# A nanobody against a bacterial DUF4143 domain

A lone glutamate stands out among the aromatic and aliphatic side chains of one site on a bacterial DUF4143 domain-containing protein. It lies on a strand near a glycine-rich turn, and helical residues complete the site.

Target sequence: MVPLWFWRTVQGTEVDLLVEHGGRLIAIETKFTENPDHSALKGIKALKRFYGEALFEKGYIACRTQSPFPLDKDVEALPVSHIDQYLE

Starting nanobody (VHH) sequence: QVKLEESGGGLVQAGGSLRLSCAASGRTFSIDIMGWFRQTPGKERELVAAISTRSGSTHYADSVKGRFTISRDNAKSTVYLQMNSLKPEDTAVYYCAALELGRGRIYWGPGTQVTVSS

In silico complex, binder last:
Amino acid sequence: MVPLWFWRTVQGTEVDLLVEHGGRLIAIETKFTENPDHSALKGIKALKRFYGEALFEKGYIACRTQSPFPLDKDVEALPVSHIDQYLE
Amino acid sequence: QVKLEESGGGLVQAGGSLRLSCAASGRTFSIDIMGWFRQTPGKERELVAAISTRSGSTHYADSVKGRFTISRDNAKSTVYLQMNSLKPEDTAVYYCAALELGRGRIYWGPGTQVTVSS
Repeated sequence: MVPLWFWRTVQGTEVDLLVEHGGRLIAIETKFTENPDHSALKGIKALKRFYGEALFEKGYIACRTQSPFPLDKDVEALPVSHIDQYLE
Repeated sequence: QVKLEESGGGLVQAGGSLRLSCAASGRTFSIDIMGWFRQTPGKERELVAAISTRSGSTHYADSVKGRFTISRDNAKSTVYLQMNSLKPEDTAVYYCAALELGRGRIYWGPGTQVTVSS
């Protein structure tokens, strides 16, 4: 079982799921859309500023897309089924 | 609340070694990651090494791989940074950090100066 957290700052910035992996951080957001845009990165960008980019490994936007695609250099949109590897 | 105190900094010649310690006190059971950052004047703080308090897995900045080792005491909330083969570019203030992911917190120590003379 991998450790998972809902991440929220006192200022109310949130990321749905935060995973600790190898001493670094993986973030997972969930969006009910086939085509998330860059506004979906808001929480992940806040996380990176808060803990530092060097501790951030990768981000995922779990959504209704049929196949993975990049949203940013270190953030990928992917089908919800692809996040199983971080939940088990 | 978590309080961090670093020790072990100082002056050392290039090629030498130092061992930094970071003692955490307070509500330490909620800390998920501990690590070391460093900062030189005019630059942002950069990650040096991190360790998971859950699994013991480690991560290192490329510039220190093979020379620095992060570890923790099994029974205590204390982490160490063993710094070998020190270079003048390792000169910086070294800060201990502790991350409480469940509450969206990061805790910093006051920092300890490491100076590597050529």

Residues are numbered sequentially along each chain, without an antibody numbering scheme. All structures were modelled, and every verdict on binding came from a computed assessment of the interface, not from measurement. Each variant was compared with its parent, the best design up to that point.

## CDR3 and CDR2 on the helical face and strands

The CDR3 substitution I106V was predicted to diminish binding. Ile106 had rested against the target's helical Phe50 and Tyr51, whereas the valine variant could not be placed reliably. Valine is one carbon shorter and may have covered these rings less well.

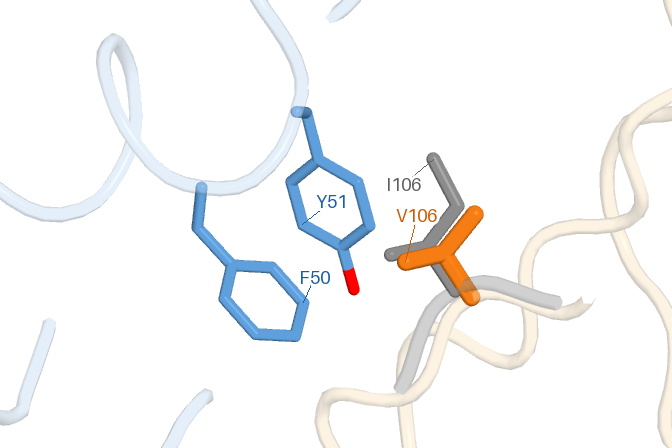
I106V beside the target's Phe50 and Tyr51, with the old side chain in gray, the new one in orange and target residues in blue. The close-ups each come from a single predicted structure, whose polar contacts are dashed; the text goes by what most predictions agree on, which may be fewer bonds.

R103Y, also in CDR3, was predicted to be harmless but no improvement, and was not kept. Arginine and tyrosine alike only grazed the target's Arg8, suggesting a peripheral position. A backbone hydrogen bond to the target's Tyr51 shifted from the binder's Arg105 to its Glu100.

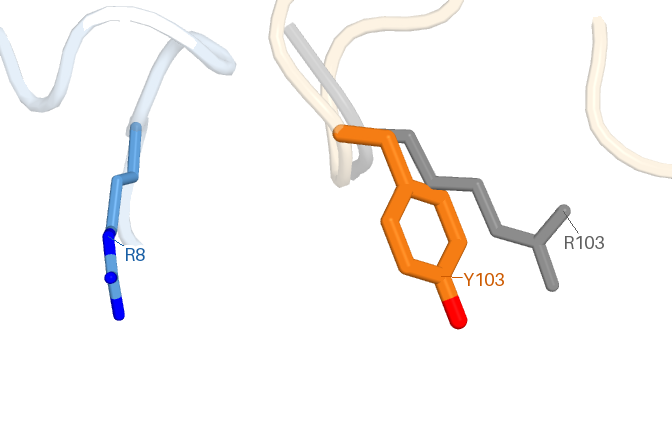
R103Y near the target's Arg8.

Combining S52T in CDR2 with L99E and G104F in CDR3 was predicted to be harmful. In the parent, Ser52 hydrogen-bonded to the target's Glu20, Leu99 lay against its Tyr51 and Leu55, and Gly104 skimmed Trp7, Arg8, Phe50 and Tyr51. No dependable arrangement emerged for the variant. Burying a charge at 99 or crowding a ring into 104 could have been costly, but the effects were not separable.

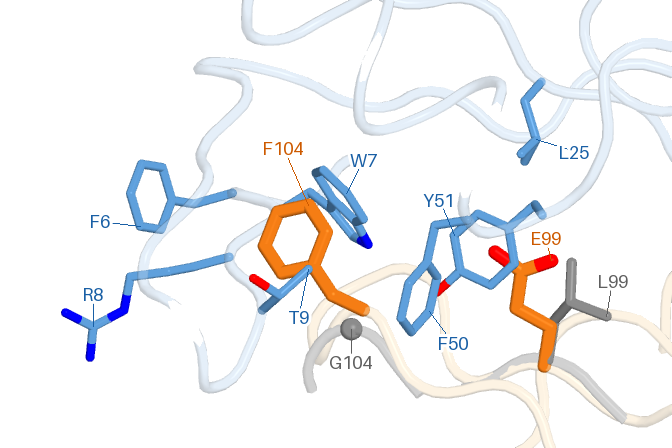
G104F and L99E, overlaid on the parent's pose, near target residues including Trp7, Phe50 and Tyr51.

On its own, S52M was predicted to diminish binding. Methionine lacks the hydroxyl that the binder's serine offered to the target's Glu20, and its greater length may have fitted poorly beside the turn. The model of this complex was uncertain.

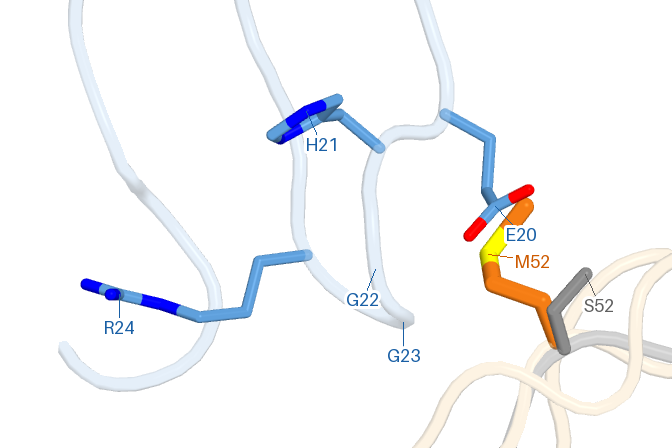
S52M, overlaid on the parent's pose, beside the target's Glu20 through Arg24.

A boost in binding was predicted for L99I in CDR3, and this variant became the parent. Leucine had contacted the target's Tyr51 and Leu55, while isoleucine retained only Tyr51. The binder's Leu101 also lost touch with the target's Leu18, and the Arg105 backbone bond to Tyr51 disappeared. These losses did not explain the gain, though a β-branched side chain may have steadied the loop.

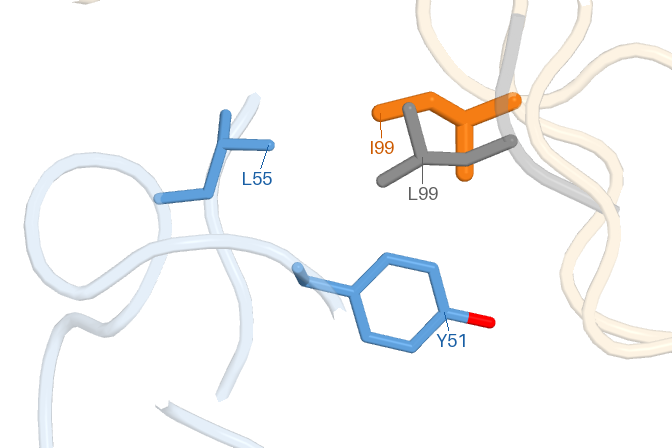
L99I beside the target's Tyr51 and Leu55.

## Around Trp5, Glu20 and the glycine turn

Together, I33L in CDR1, S57I in CDR2 and R105G in CDR3 were predicted to be very harmful. Ile33 had leaned on the target's Glu20 and Gly23, Ser57 had met Gly22, and Arg105 had only brushed Tyr51. The variant had no well-defined binding mode. Altered shape against the turn or a looser CDR3 might have been responsible, but no single substitution could be blamed.

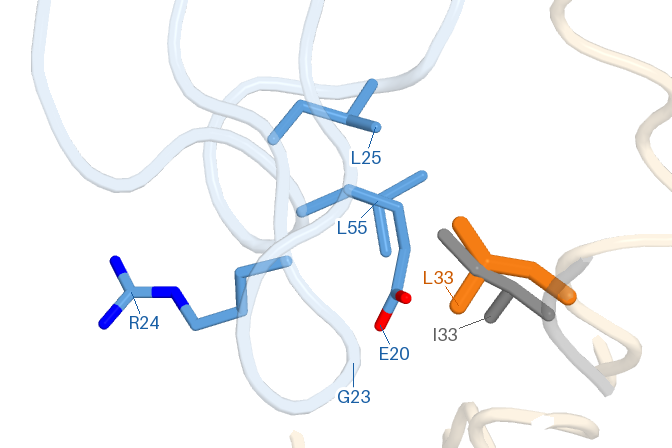
I33L among the target's Glu20, Gly23, Arg24, Leu25 and Leu55.

D32Y in CDR1 was predicted to diminish binding sharply. Aspartate had made only glancing contact with the target's Trp5 and Glu20. Although tyrosine can stack with tryptophan, the variant found no reliable placement, perhaps because there was too little room for a ring.

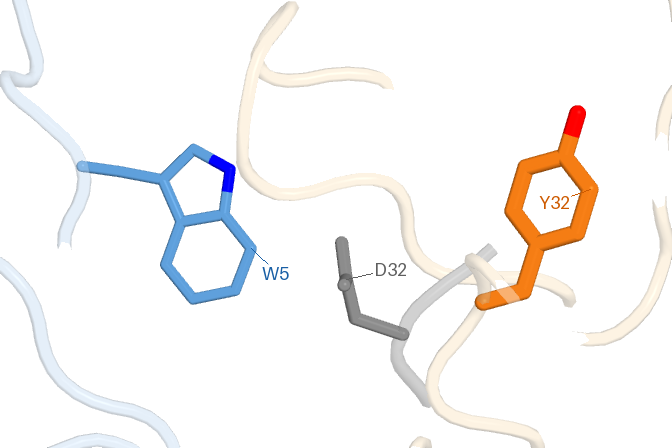
D32Y next to the target's Trp5.

Severe harm was also predicted for L101F in CDR3. Leucine had nestled among the target's Trp5, Leu25 and Tyr51, and with phenylalanine the docking became uncertain. The side chain remained hydrophobic, so the likelier problem was the size and flatness of the ring.

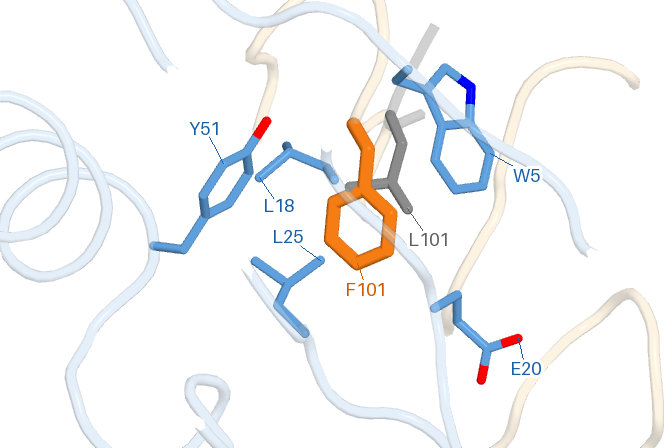
L101F among the target's Trp5, Leu18, Glu20, Leu25 and Tyr51.

S52L in CDR2 was predicted to be strongly harmful, and the complex could not be modelled with confidence. Like methionine, leucine could not replace the serine's hydrogen bond to the target's Glu20. It probably also put nonpolar bulk beside a carboxylate that favored a polar partner.

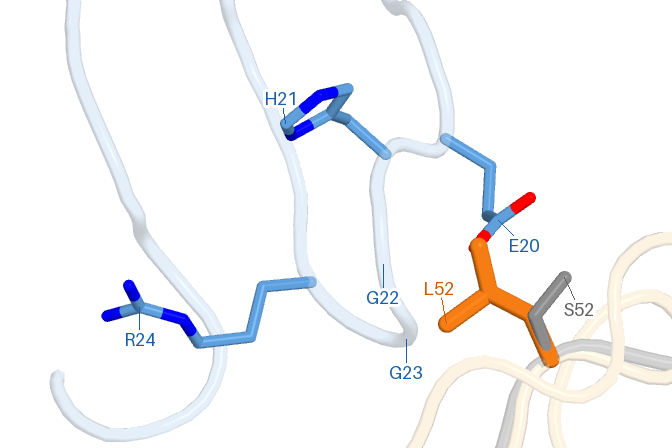
S52L, overlaid on the parent's pose, beside the target's Glu20 through Arg24.

The CDR2 substitution A50S was predicted to be helpful and was carried forward alongside L99I. Alanine had scarcely reached the target's Gly23 and Leu55, but serine formed a hydrogen bond to the Gly23 backbone. The binder's Arg54 also gained contact with the target's Val2. Glycine leaves its backbone accessible, and the added hydroxyl probably exploited this with little extra bulk.

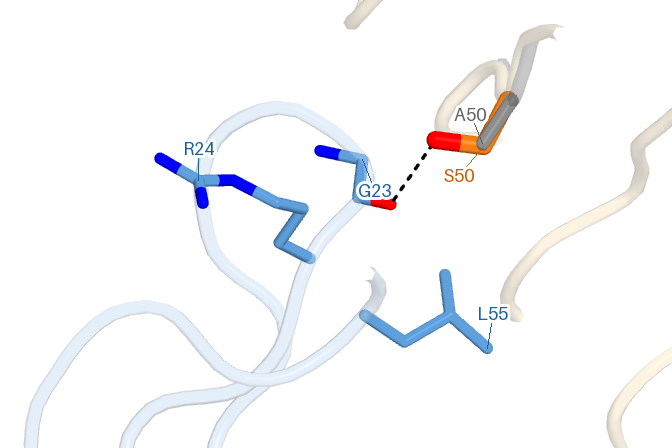
A50S beside the target's Gly23, Arg24 and Leu55.

D32N in CDR1 was predicted to leave binding essentially unchanged, so the parent stayed. Asparagine touched the target's Trp5 and Glu20 as lightly as aspartate had, while the binder's Arg54 lost its contact with Val2. Together with D32Y, this suggested that size mattered more than charge here.

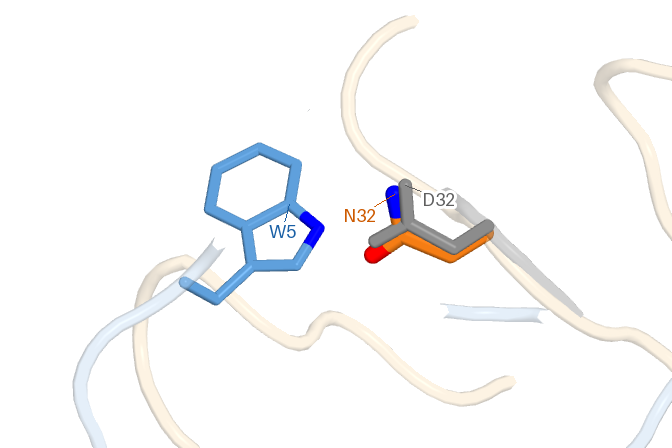
D32N next to the target's Trp5.

A variant carrying S57R and H59N in CDR2 and E100R in CDR3 was predicted to diminish binding greatly. Ser57 had sat against the target's Gly22, His59 had both lain along Arg24 and hydrogen-bonded to it, and Glu100 had grazed Tyr51. No trustworthy structure resulted. Loss of the histidine ring or added positive charge near Arg24 were plausible causes, though neither was tested alone.

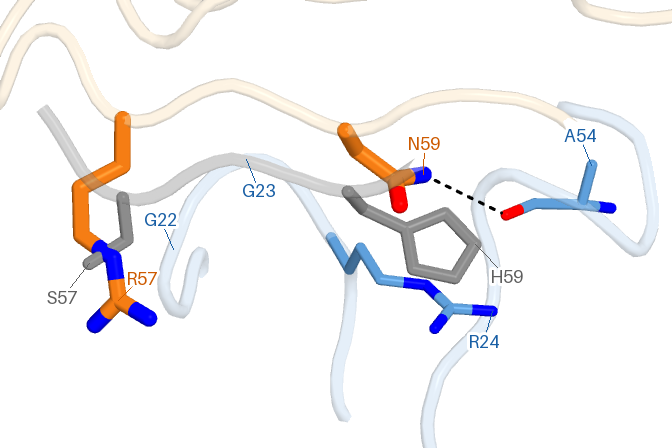
H59N and S57R near the target's Gly22, Gly23, Arg24 and Ala54.

The prediction for I51T in CDR2 was neutral, and the substitution was not retained. Both isoleucine and threonine had only marginal contact with the target's Gly23, so this side chain appeared to contribute little to the interface.

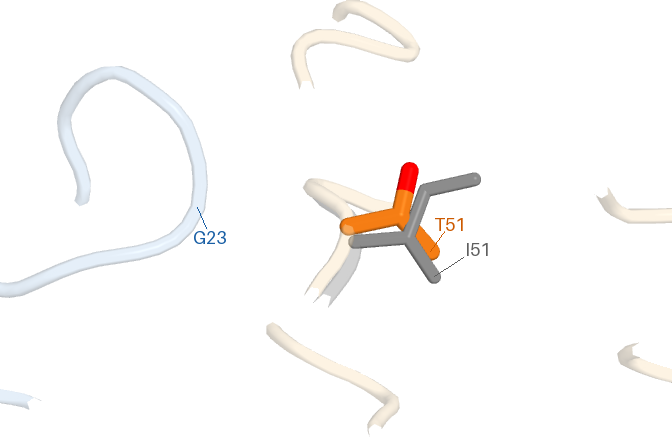
I51T near the target's Gly23.

## The aromatic cluster and the surroundings of Glu20

Three CDR3 substitutions, L101Y, G104P and R105K, were jointly predicted to be very harmful. In this parent Leu101 contacted the target's Trp5, Leu18, Leu25 and Tyr51, while Gly104 skimmed Phe50 and Tyr51, and Arg105 brushed Tyr51. The variant's placement was unresolved. The result agreed with L101F in disfavoring a ring at 101, although proline could also have distorted the loop.

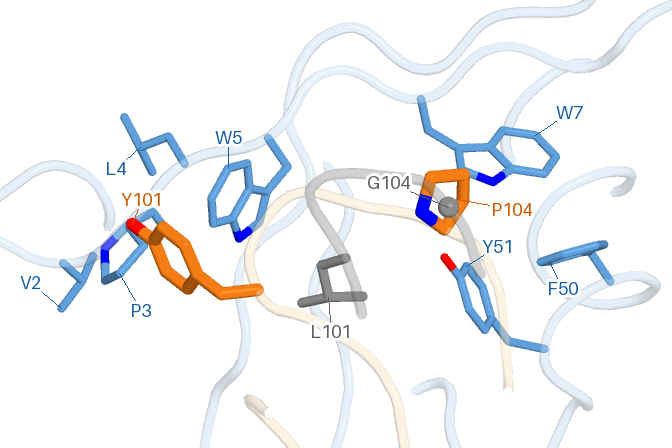
L101Y and G104P, overlaid on the parent's pose, near target residues including Trp5, Trp7, Phe50 and Tyr51.

S52I in CDR2 was predicted to diminish binding steeply. It removed the hydroxyl that bonded to the target's Glu20 and left no credible model of the complex. Methionine, leucine and isoleucine had now all fared poorly, pointing to a need for a small polar residue. Threonine kept a hydroxyl, but had been tried only with other substitutions.

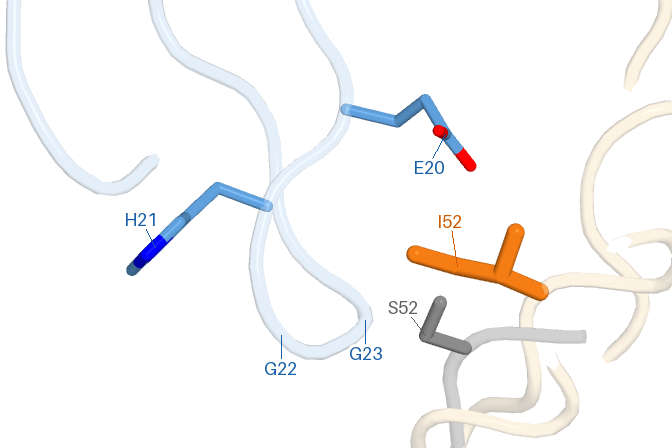
S52I, overlaid on the parent's pose, beside the target's Glu20 through Gly23.

The combination of D32N in CDR1, S55D in CDR2 and R105A in CDR3 was predicted to boost binding, and all three were kept. Asn32 now settled against the target's Trp5, which aspartate had only grazed. Ala105 brushed Phe50 and Tyr51, where arginine had brushed Tyr51 alone. The binder's Ser55 had made no consistent contact, whereas Asp55 sat close to the like-charged Glu20, normally a liability. The binder's Arg54 lost contact with Val2. D32N alone had been neutral, so the gain presumably involved the other substitutions, but the contacts did not show how.

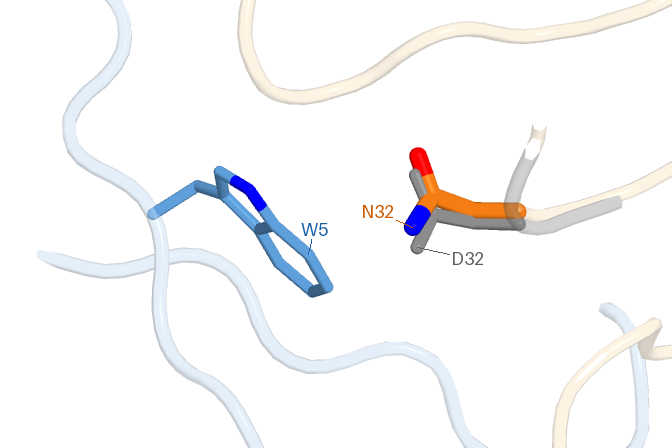
D32N beside the target's Trp5.

## The resulting complex

This last variant was the best overall, carrying D32N, A50S, S55D, L99I and R105A. It was predicted to bind far better than the starting nanobody, with moderate confidence in the modelled interface.

Final sequence: QVKLEESGGGLVQAGGSLRLSCAASGRTFSINIMGWFRQTPGKERELVASISTRDGSTHYADSVKGRFTISRDNAKSTVYLQMNSLKPEDTAVYYCAAIELGRGAIYWGPGTQVTVSS

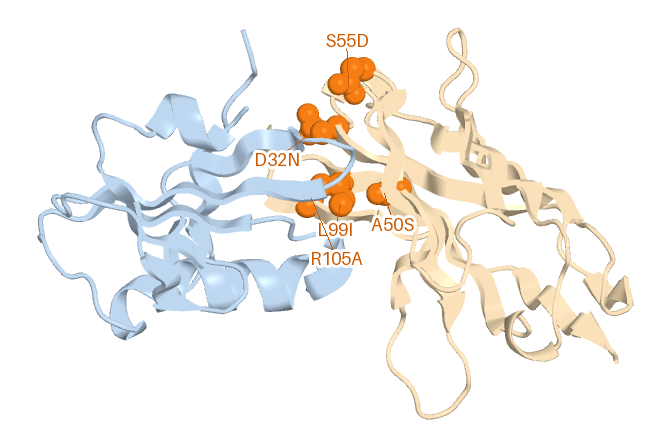
The whole final complex, with the target in pale blue, the binder in pale orange and side chains that differ from the start as orange spheres.

## What the target wants from a binder

On the hydrophobic side, the predictions favored aliphatic CDR3 residues of particular shapes. In the final model Leu101 sat among the target's Trp5, Leu25 and Tyr51, Ile99 met Tyr51 and again reached Leu55, and Ile106 covered Phe50. The framework residues Phe37 and Leu47, never varied, also lay against the target's Leu55.

Around the target's Glu20 and glycine turn, the predictions favored small hydrogen-bonding side chains: Ser52 for Glu20 and Ser50 for the Gly23 backbone. The binder's Arg54 added a salt bridge to Glu20 and a hydrogen bond to its backbone. Ile33 and Ser57 lined the turn and His59 engaged the target's Arg24, although none of these was tested singly. Position 32 suited a compact polar residue beside Trp5, while binder positions 51 and 103 tolerated the substitutions tried.

The predictions argued against aromatic rings at binder positions 32 and 101, larger nonpolar side chains at 52, and shortening Ile106 to valine. At this site they rewarded a close fit and well-placed hydroxyls over added hydrophobic bulk.